Engineer: A proline in one of the target's loops lies against a leucine and a tyrosine of our nanobody, making it the landmark of the site. The target is a DUF6197 family protein from Nonomuraea, possibly just one domain of it.

The target sequence is: MTTLDHHTIRKDAADTLRRLGWHQGNYIAKGPARTRSYRSVCMVEALGRAAGLPPAALGRSKCPAENMIVQWNAAQDLMIEIAAALGYDPGRGLNPRGFLTNWNDTKGRTFGEVLGALEGGGSA

The starting nanobody is: QVQLVESGGGLVQPGGSLRLSCAASRSILGSLNVGWYRQAPGKERESVASHLGTIYTYYADSVKGRFTISRDNAKNTVYLQMNSLKPEDTAVYYCTTDDDSGYGLSWGQGTQVTVSS

The predicted pose of the binder on its target:
């Protein structure tokens, strides 16, 4: 079983945000269904897209299909890697997804900070 | 809503072992955080061990090398193997997993572990 390259996915997620725009409050900015793939997204949605998952997949508690388990596992592990680098603590009653969405949505969060968190480069 | 039922607690002498089990009412295979907490009398709950995603395992410093979290996917069951038990491990042990909101944890009712010396 081939594992996906985390470094490539993280770069692709940051690039997804640069293309579509970064959003706070929802995985995908509200809008017409036919433009869903073009609207701005939060960091978690960008990561899911970059891992090869369908829109909004990382808002679910289960992998969307058996044939996507490789993509699902990579996205799950990357959320944990990124959350850990940002100070995620399992003892606080959140899962890593909840931690990341709260971090993304924090008032005053900047686009540069989010790009830095996704790429793992240490720059905002 | 997931229901979690812990079992396997009991009274054991220092240096002994126990294996805790947690049966889940639905699949927990895709969960970001599956783990165990404990609460001793007069203390705050603390994280003991967690599976995070597919490759990360987290242990509290106080239990590293003595406790092992594992799972049996066919049985939808999570285990905590506790070896070299100490009186300080006396607590109610709770199984946890992601809640449906994606922000927090669902909890079992707990199983008592008592290490007498």
């Amino acid at each position: 079983m081939t594992t996906l390259d985390h470094h490539t996915i993280r770069k692709d997620a940051a690039d997804t945000l640069r293309r579509l725009g970064w959003h706070q409050g929802n995985y995908i900015a509200k809008g017409p269904a036919r433009t869903r793939s073009y609207r701005s997204v939060c960091m978690v949605e960008a990561l899911g897209r970059a891992a090869g998952l369908p829109p909004a997949a990382l808002g679910r508690s289960k992998c969307p299909a058996e044939n996507m388990i490789v993509q699902w596992n990579a996205a799950q592990d990357l959320m944990i890697e990124i959350a850990a680098a940002l100070g995620y603590d399992p003892g606080r009653g959140l899962n890593p997804r909840g931690f990341l969405t709260n971090w993304n949505d924090t008032k005053g969060r900047t686009f540069g900070e989010v790009l830095g968190a996704l790429e793992g480069g240490g720059s905002a | 809503q997931v229901q979690l039922v812990e079992s396997g607690g009991g009274l054991v002498q220092p240096g002994g072992s126990l294996r805790l089990s947690c049966a889940a009412s639905r699949s927990i295979l895709g969960s970001l955080n599956v783990g165990w907490y404990r609460q001793a009398p007069g203390k705050e709950r603390e994280s003991v061990a967690s599976h995070l995603g597919t490759i990360y395992t987290y242990y509290a410093d106080s239990v590293k090398g003595r406790f092992t979290i594992s799972r049996d996917n066919a049985k939808n069951t999570v285990y905590l193997q506790m070896n070299s038990l100490k009186p300080e491990d006396t607590a109610v042990y709770y199984c946890t997993t992601d809640d449906d909101s994606g922000y927090g944890l669902s909890w079992g009712q707990g199983t008592q572990v008592t290490v007498s010396s």

How do they meet?

Analyst: Every structure and binding change here comes from computation on predicted interfaces, with nothing measured. Numbering runs sequentially along each chain, without an antibody scheme. That proline is target P90, contacted by binder L52 and Y58 in CDR2. From the same loop, T54 and Y56 hydrogen-bond to the target's helical D77 and E81. In CDR1, L32 rests among target Q76, M79, I80 and N95 to R97, while CDR3 runs past target G93, N95 and G98.

Engineer: The first trial is Y103D, in CDR3. What happens?

Analyst: Predicted affinity increases. The tyrosine lay against target G98, whereas the aspartate only grazes N95. The pose shifts, giving hydrogen bonds from binder N33 to the target's L94 backbone and from the binder's D100 backbone to target S61, and bringing binder L105 against L94. Binder G30 loses its bond to Q76, and L32 leaves M79 and I80. Any benefit probably comes from this resettling, since the aspartate itself touches so little. Y103D enters the running best.

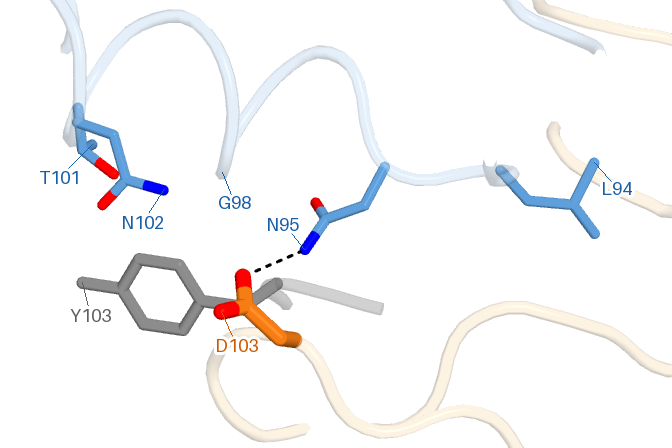
Y103D is shown near target L94, N95 and G98, with the old side chain gray, the new one orange and target residues blue. In every panel, a dashed line is a polar contact in that particular model; some don't hold up in repeat predictions, and the text doesn't count them.

Engineer: What about D99T, also in CDR3?

Analyst: Predicted binding is unchanged. Either residue bonds to target S61 through its backbone, which may be why the side chain matters little. Binder N33 loses its bond to the L94 backbone at no evident cost. The running best keeps D99.

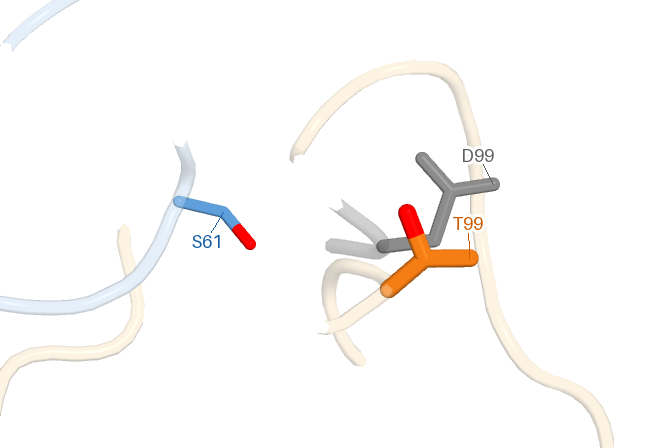
D99T is shown with target S61.

Engineer: How do G53W and Y56R fare together in CDR2?

Analyst: The pair is predicted to be severely damaging, and no reliable complex emerges. Binder G53 sat just within reach of target D77 and I80, and Y56 lay against I80. Tryptophan may be too large so near the helix, and arginine gives up an aromatic face suited to isoleucine. This trial cannot separate those possibilities, and neither mutation is kept.

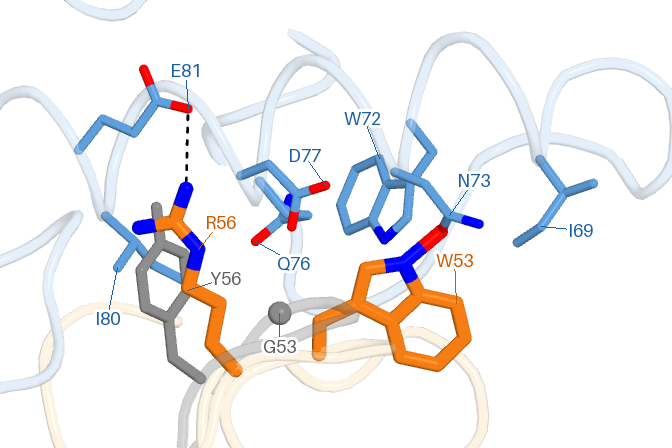
G53W and Y56R are shown with target residues including D77, I80 and E81.

Engineer: Suppose V34M in CDR1 comes with D103Y, restoring the tyrosine?

Analyst: That combination is predicted to be tolerated, with no real gain. Binder V34 brushed target L94, and methionine finds no lasting contact. Y103 only skims N95 and R97, and the bonds from binder N33 to L94 and D100 to S61 disappear. The contacts don't explain why undoing the earlier mutation costs nothing here, so I would not call aspartate essential. The running best stands.

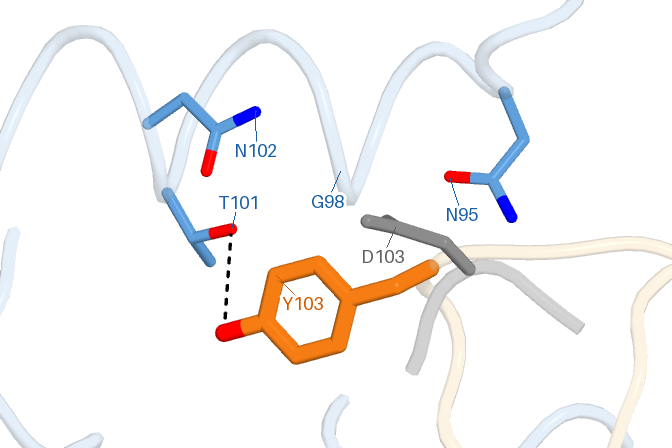
D103Y is shown with target N95, G98, T101 and N102.

Engineer: And G30W in CDR1?

Analyst: Predicted affinity stays about level. The glycine's backbone bond to target W72 gives way to tryptophan contact with C63, and binder G102 loses its backbone bond to target R97. There seems to be room for a large ring, but its new contact may merely offset the lost bonds. G30 stays.

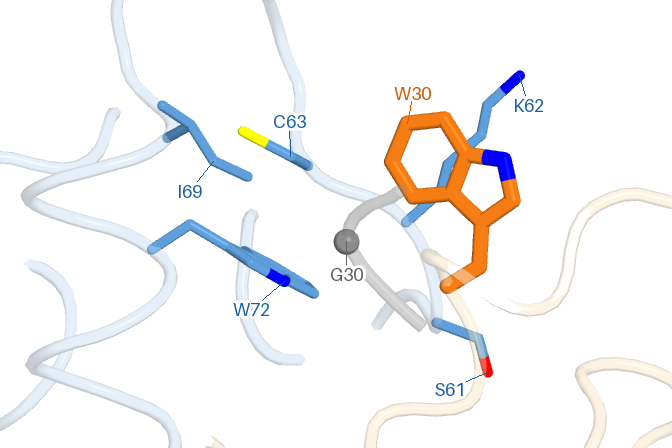
G30W is shown with target residues including C63, I69 and W72.

Engineer: What comes of I55K in CDR2 with S101G in CDR3?

Analyst: Predicted binding is stronger. Binder I55 grazed target D77, and lysine lightly reaches both D77 and E81. Binder S101 grazed target R97, while glycine has no persistent contact. Nearby, binder Y56 regains its hydrogen bond to E81. A positive charge plausibly suits that acidic helix face, and glycine may let CDR3 bend more easily, but neither can be credited alone. Both join the running best.

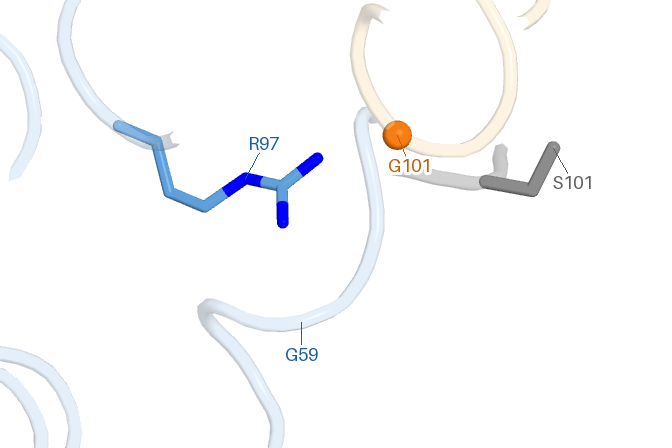
S101G is shown with target G59 and R97.

Engineer: Next is G35D in CDR1 with Y58L in CDR2. What is the result?

Analyst: Predicted affinity falls sharply, and the model cannot place the binder with confidence. Binder G35 was just touching target L94, and Y58 covered P90 and G91. Aspartate could put an unpaired charge beside a leucine, while L58 lacks the flat ring that fits well against proline and glycine. Either could be responsible, and both are dropped.

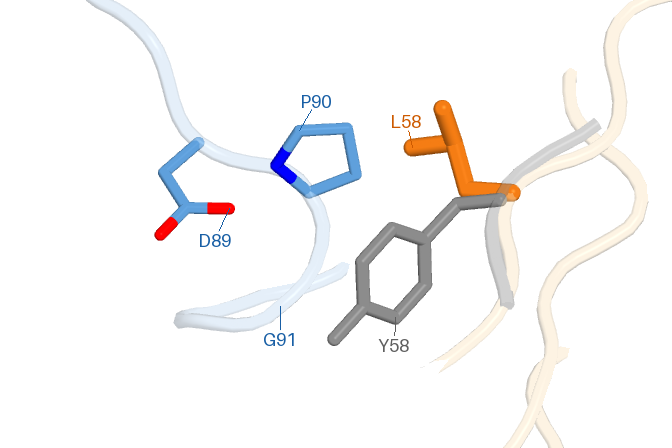
Y58L, laid onto the earlier design's pose, is shown with target D89, P90 and G91.

Engineer: How about G53R with Y58D?

Analyst: Predicted binding is far weaker, with no dependable pose. Arginine might seem a match for target D77, but it needs much more space than the glycine beside D77 and I80. Aspartate at binder position 58 replaces the ring over P90 and G91 with a small, charged group. Crowding and lost nonpolar contact are both plausible, and the running best is retained.

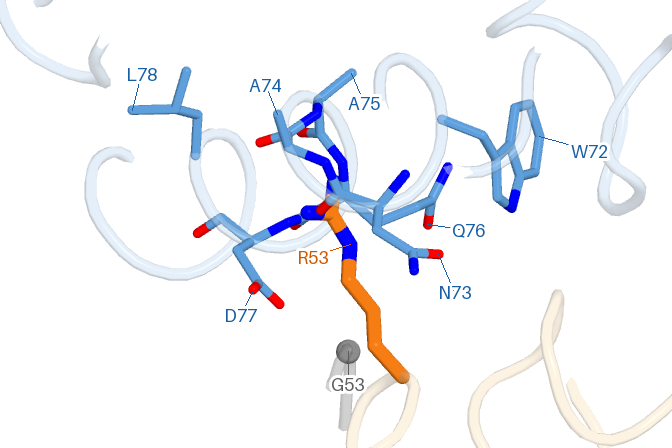
G53R, laid onto the earlier design's pose, is shown with target residues including N73, Q76 and D77.

Engineer: And G35L combined with G53K?

Analyst: Predicted affinity decreases steeply, again without a trustworthy complex. Both glycines made only glancing contacts, G35 with target L94 and G53 with D77 and I80. Light contact need not mean spare room, because a glycine can mark a spot where nothing larger fits. That remains an inference with two changes at once. Neither is carried forward.

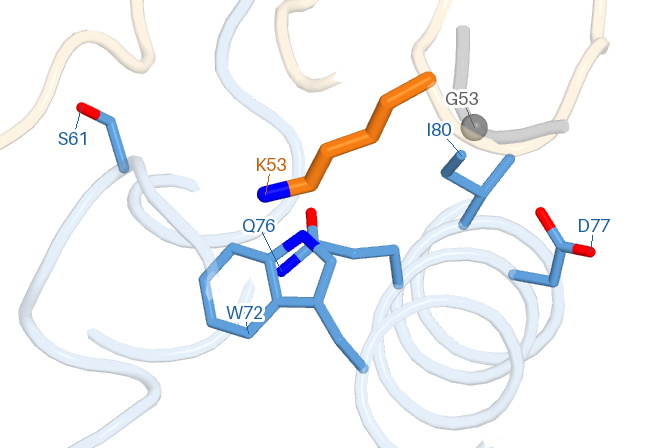
G53K, laid onto the earlier design's pose, is shown with target residues including Q76, D77 and I80.

Engineer: What does G53L do by itself?

Analyst: It is predicted to be highly damaging, and no convincing pose forms. Leucine could in principle complement target I80, yet this mutation alone is enough to unsettle the complex. Aromatic, charged and aliphatic replacements have now all appeared in variants with large predicted losses. That suggests tight space by D77 and I80, or a backbone shape that needs glycine. G53 stays.

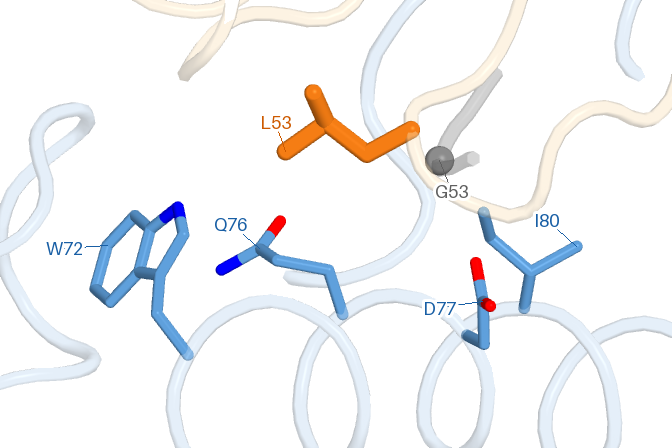
G53L, laid onto the earlier design's pose, is shown with target W72, Q76, D77 and I80.

Engineer: What follows from K55G with G101Q?

Analyst: Predicted binding is greatly reduced, and the binder's placement becomes uncertain. Binder K55 had only light contact with target D77 and E81, and G101 had nothing consistent, so the contacts don't account for a loss this large. Removing the charge or altering how either loop bends could contribute. The running best keeps K55 and G101.

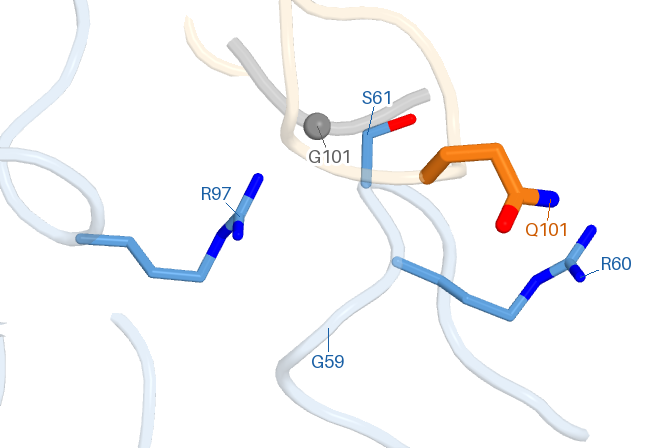
G101Q, laid onto the earlier design's pose, is shown with target G59, R60, S61 and R97.

Engineer: How do R26S and N33K, both in CDR1, turn out?

Analyst: Predicted affinity rises. Binder R26 held a positive charge near target K62, and serine hydrogen-bonds to that lysine instead. Binder N33 only skimmed Q76, I80, L94 and P96. K33 bonds to target Y88 and the backbone of P90, G93 and L94, and lies against P96. Lysine's long chain and terminal amine are well suited to reaching a loop's backbone carbonyls. The pose shifts, with binder L32 settling against M79, I80 and P96 as Y56 leaves D77. Both mutations enter the running best, though this trial cannot divide the credit.

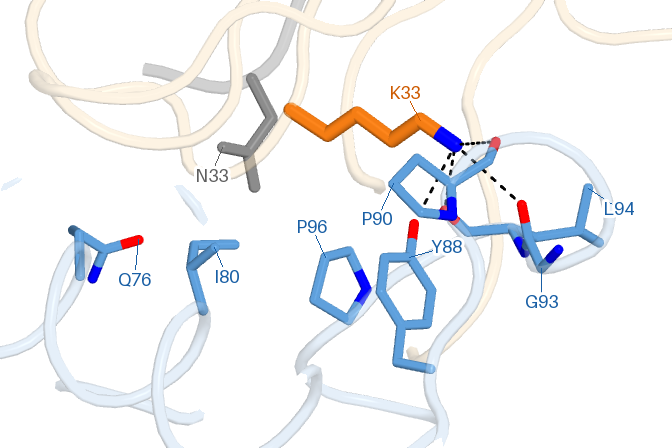
N33K is shown with target residues including Y88, P90, G93, L94 and P96.

Engineer: What about Y58N alone?

Analyst: Predicted binding becomes much weaker. The tyrosine covered target P90 and G91, but asparagine only grazes P90. Binder K33 also loses its bonds to the G93 and L94 backbone, and framework Y37 loses its bond to G93. The ring therefore seems to steady the target loop against its other partners, which also fits the variants containing Y58L and Y58D. Y58 stays.

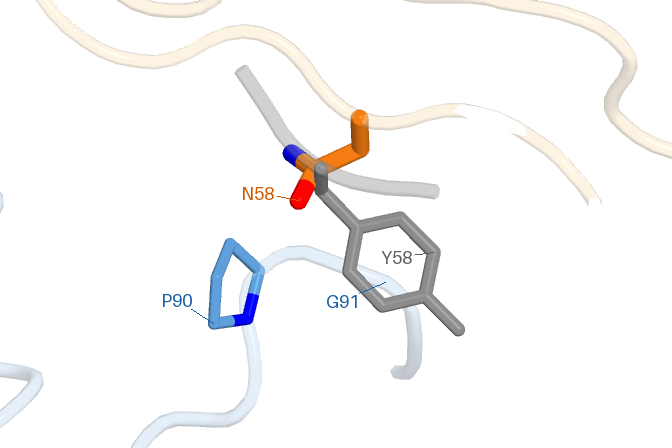
Y58N is shown with target P90 and G91.

Engineer: What if S26R restores the arginine, together with V34M?

Analyst: Predicted affinity is essentially the same. The serine's bond to target K62 is exchanged for an arginine bond to S61. Neither residue at binder position 34 holds a contact, and the binder's G102 backbone gains a bond to target N95. Arginine can apparently find an acceptable partner here. The running best is unaltered.

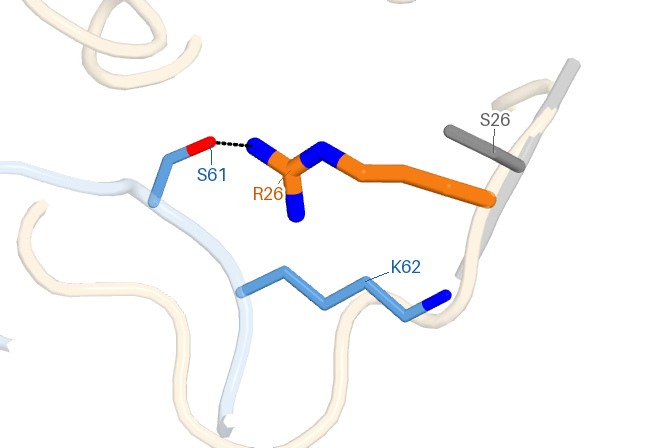
S26R is shown with target S61 and K62.

Engineer: And S26R with T57I in CDR2?

Analyst: These are predicted to be tolerated, without an advantage. R26 now just brushes target S61 and K62, neither residue at binder position 57 engages the target steadily, and G102 again bonds to N95. Neither mutation is kept. Since S26 can be reverted in both pairings, K33 is the likelier source of the earlier predicted gain, although it never appears as a single mutation.

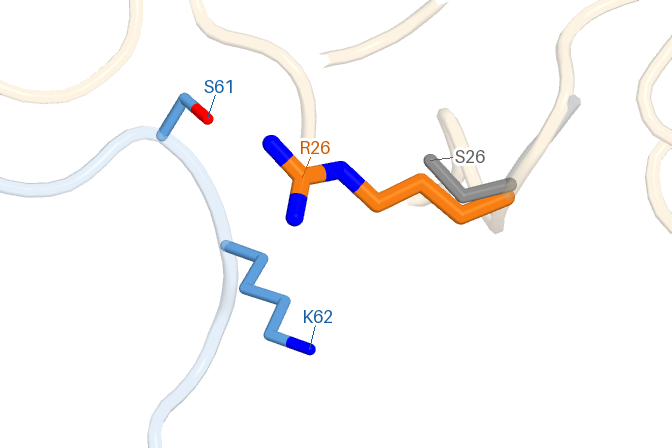
S26R is shown beside target S61 and K62.

Engineer: Which design is best overall?

Analyst: The one carrying R26S, N33K, I55K, S101G and Y103D. Its predicted binding is far stronger than the starting design's, and its interface is modelled with confidence.

Its sequence is: QVQLVESGGGLVQPGGSLRLSCAASSSILGSLKVGWYRQAPGKERESVASHLGTKYTYYADSVKGRFTISRDNAKNTVYLQMNSLKPEDTAVYYCTTDDDGGDGLSWGQGTQVTVSS

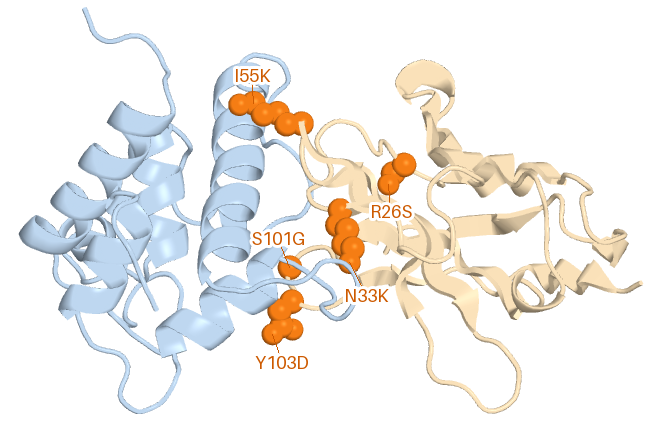
The whole final complex is shown with the target pale blue, the binder pale orange and side chains that differ from the start as orange spheres.

Engineer: So what does this target want from a binder?

Analyst: At the target loop from Y88 to L94, the predictions favor an aromatic ring at binder position 58 over P90 and G91, and probably a lysine at 33 reaching the backbone, supported by Y37 and S47. Around target I80, the favored design has nonpolar L32 and L52, while T54 and Y56 bond to D77 and E81 with K55 alongside. Its CDR3 meets positive charge with aspartates, D98 pairing with target R97 and D100 with R60, though neither pairing is tested separately.

Binder positions 26, 30, 34, 57 and 99 accept the changes tried without a predicted gain. Above all, the predictions argue against bulk at 53 and against losing the ring at 58. They also counsel caution over enlarging G35 or G101 and replacing K55 or Y56, although that evidence comes only from paired mutations.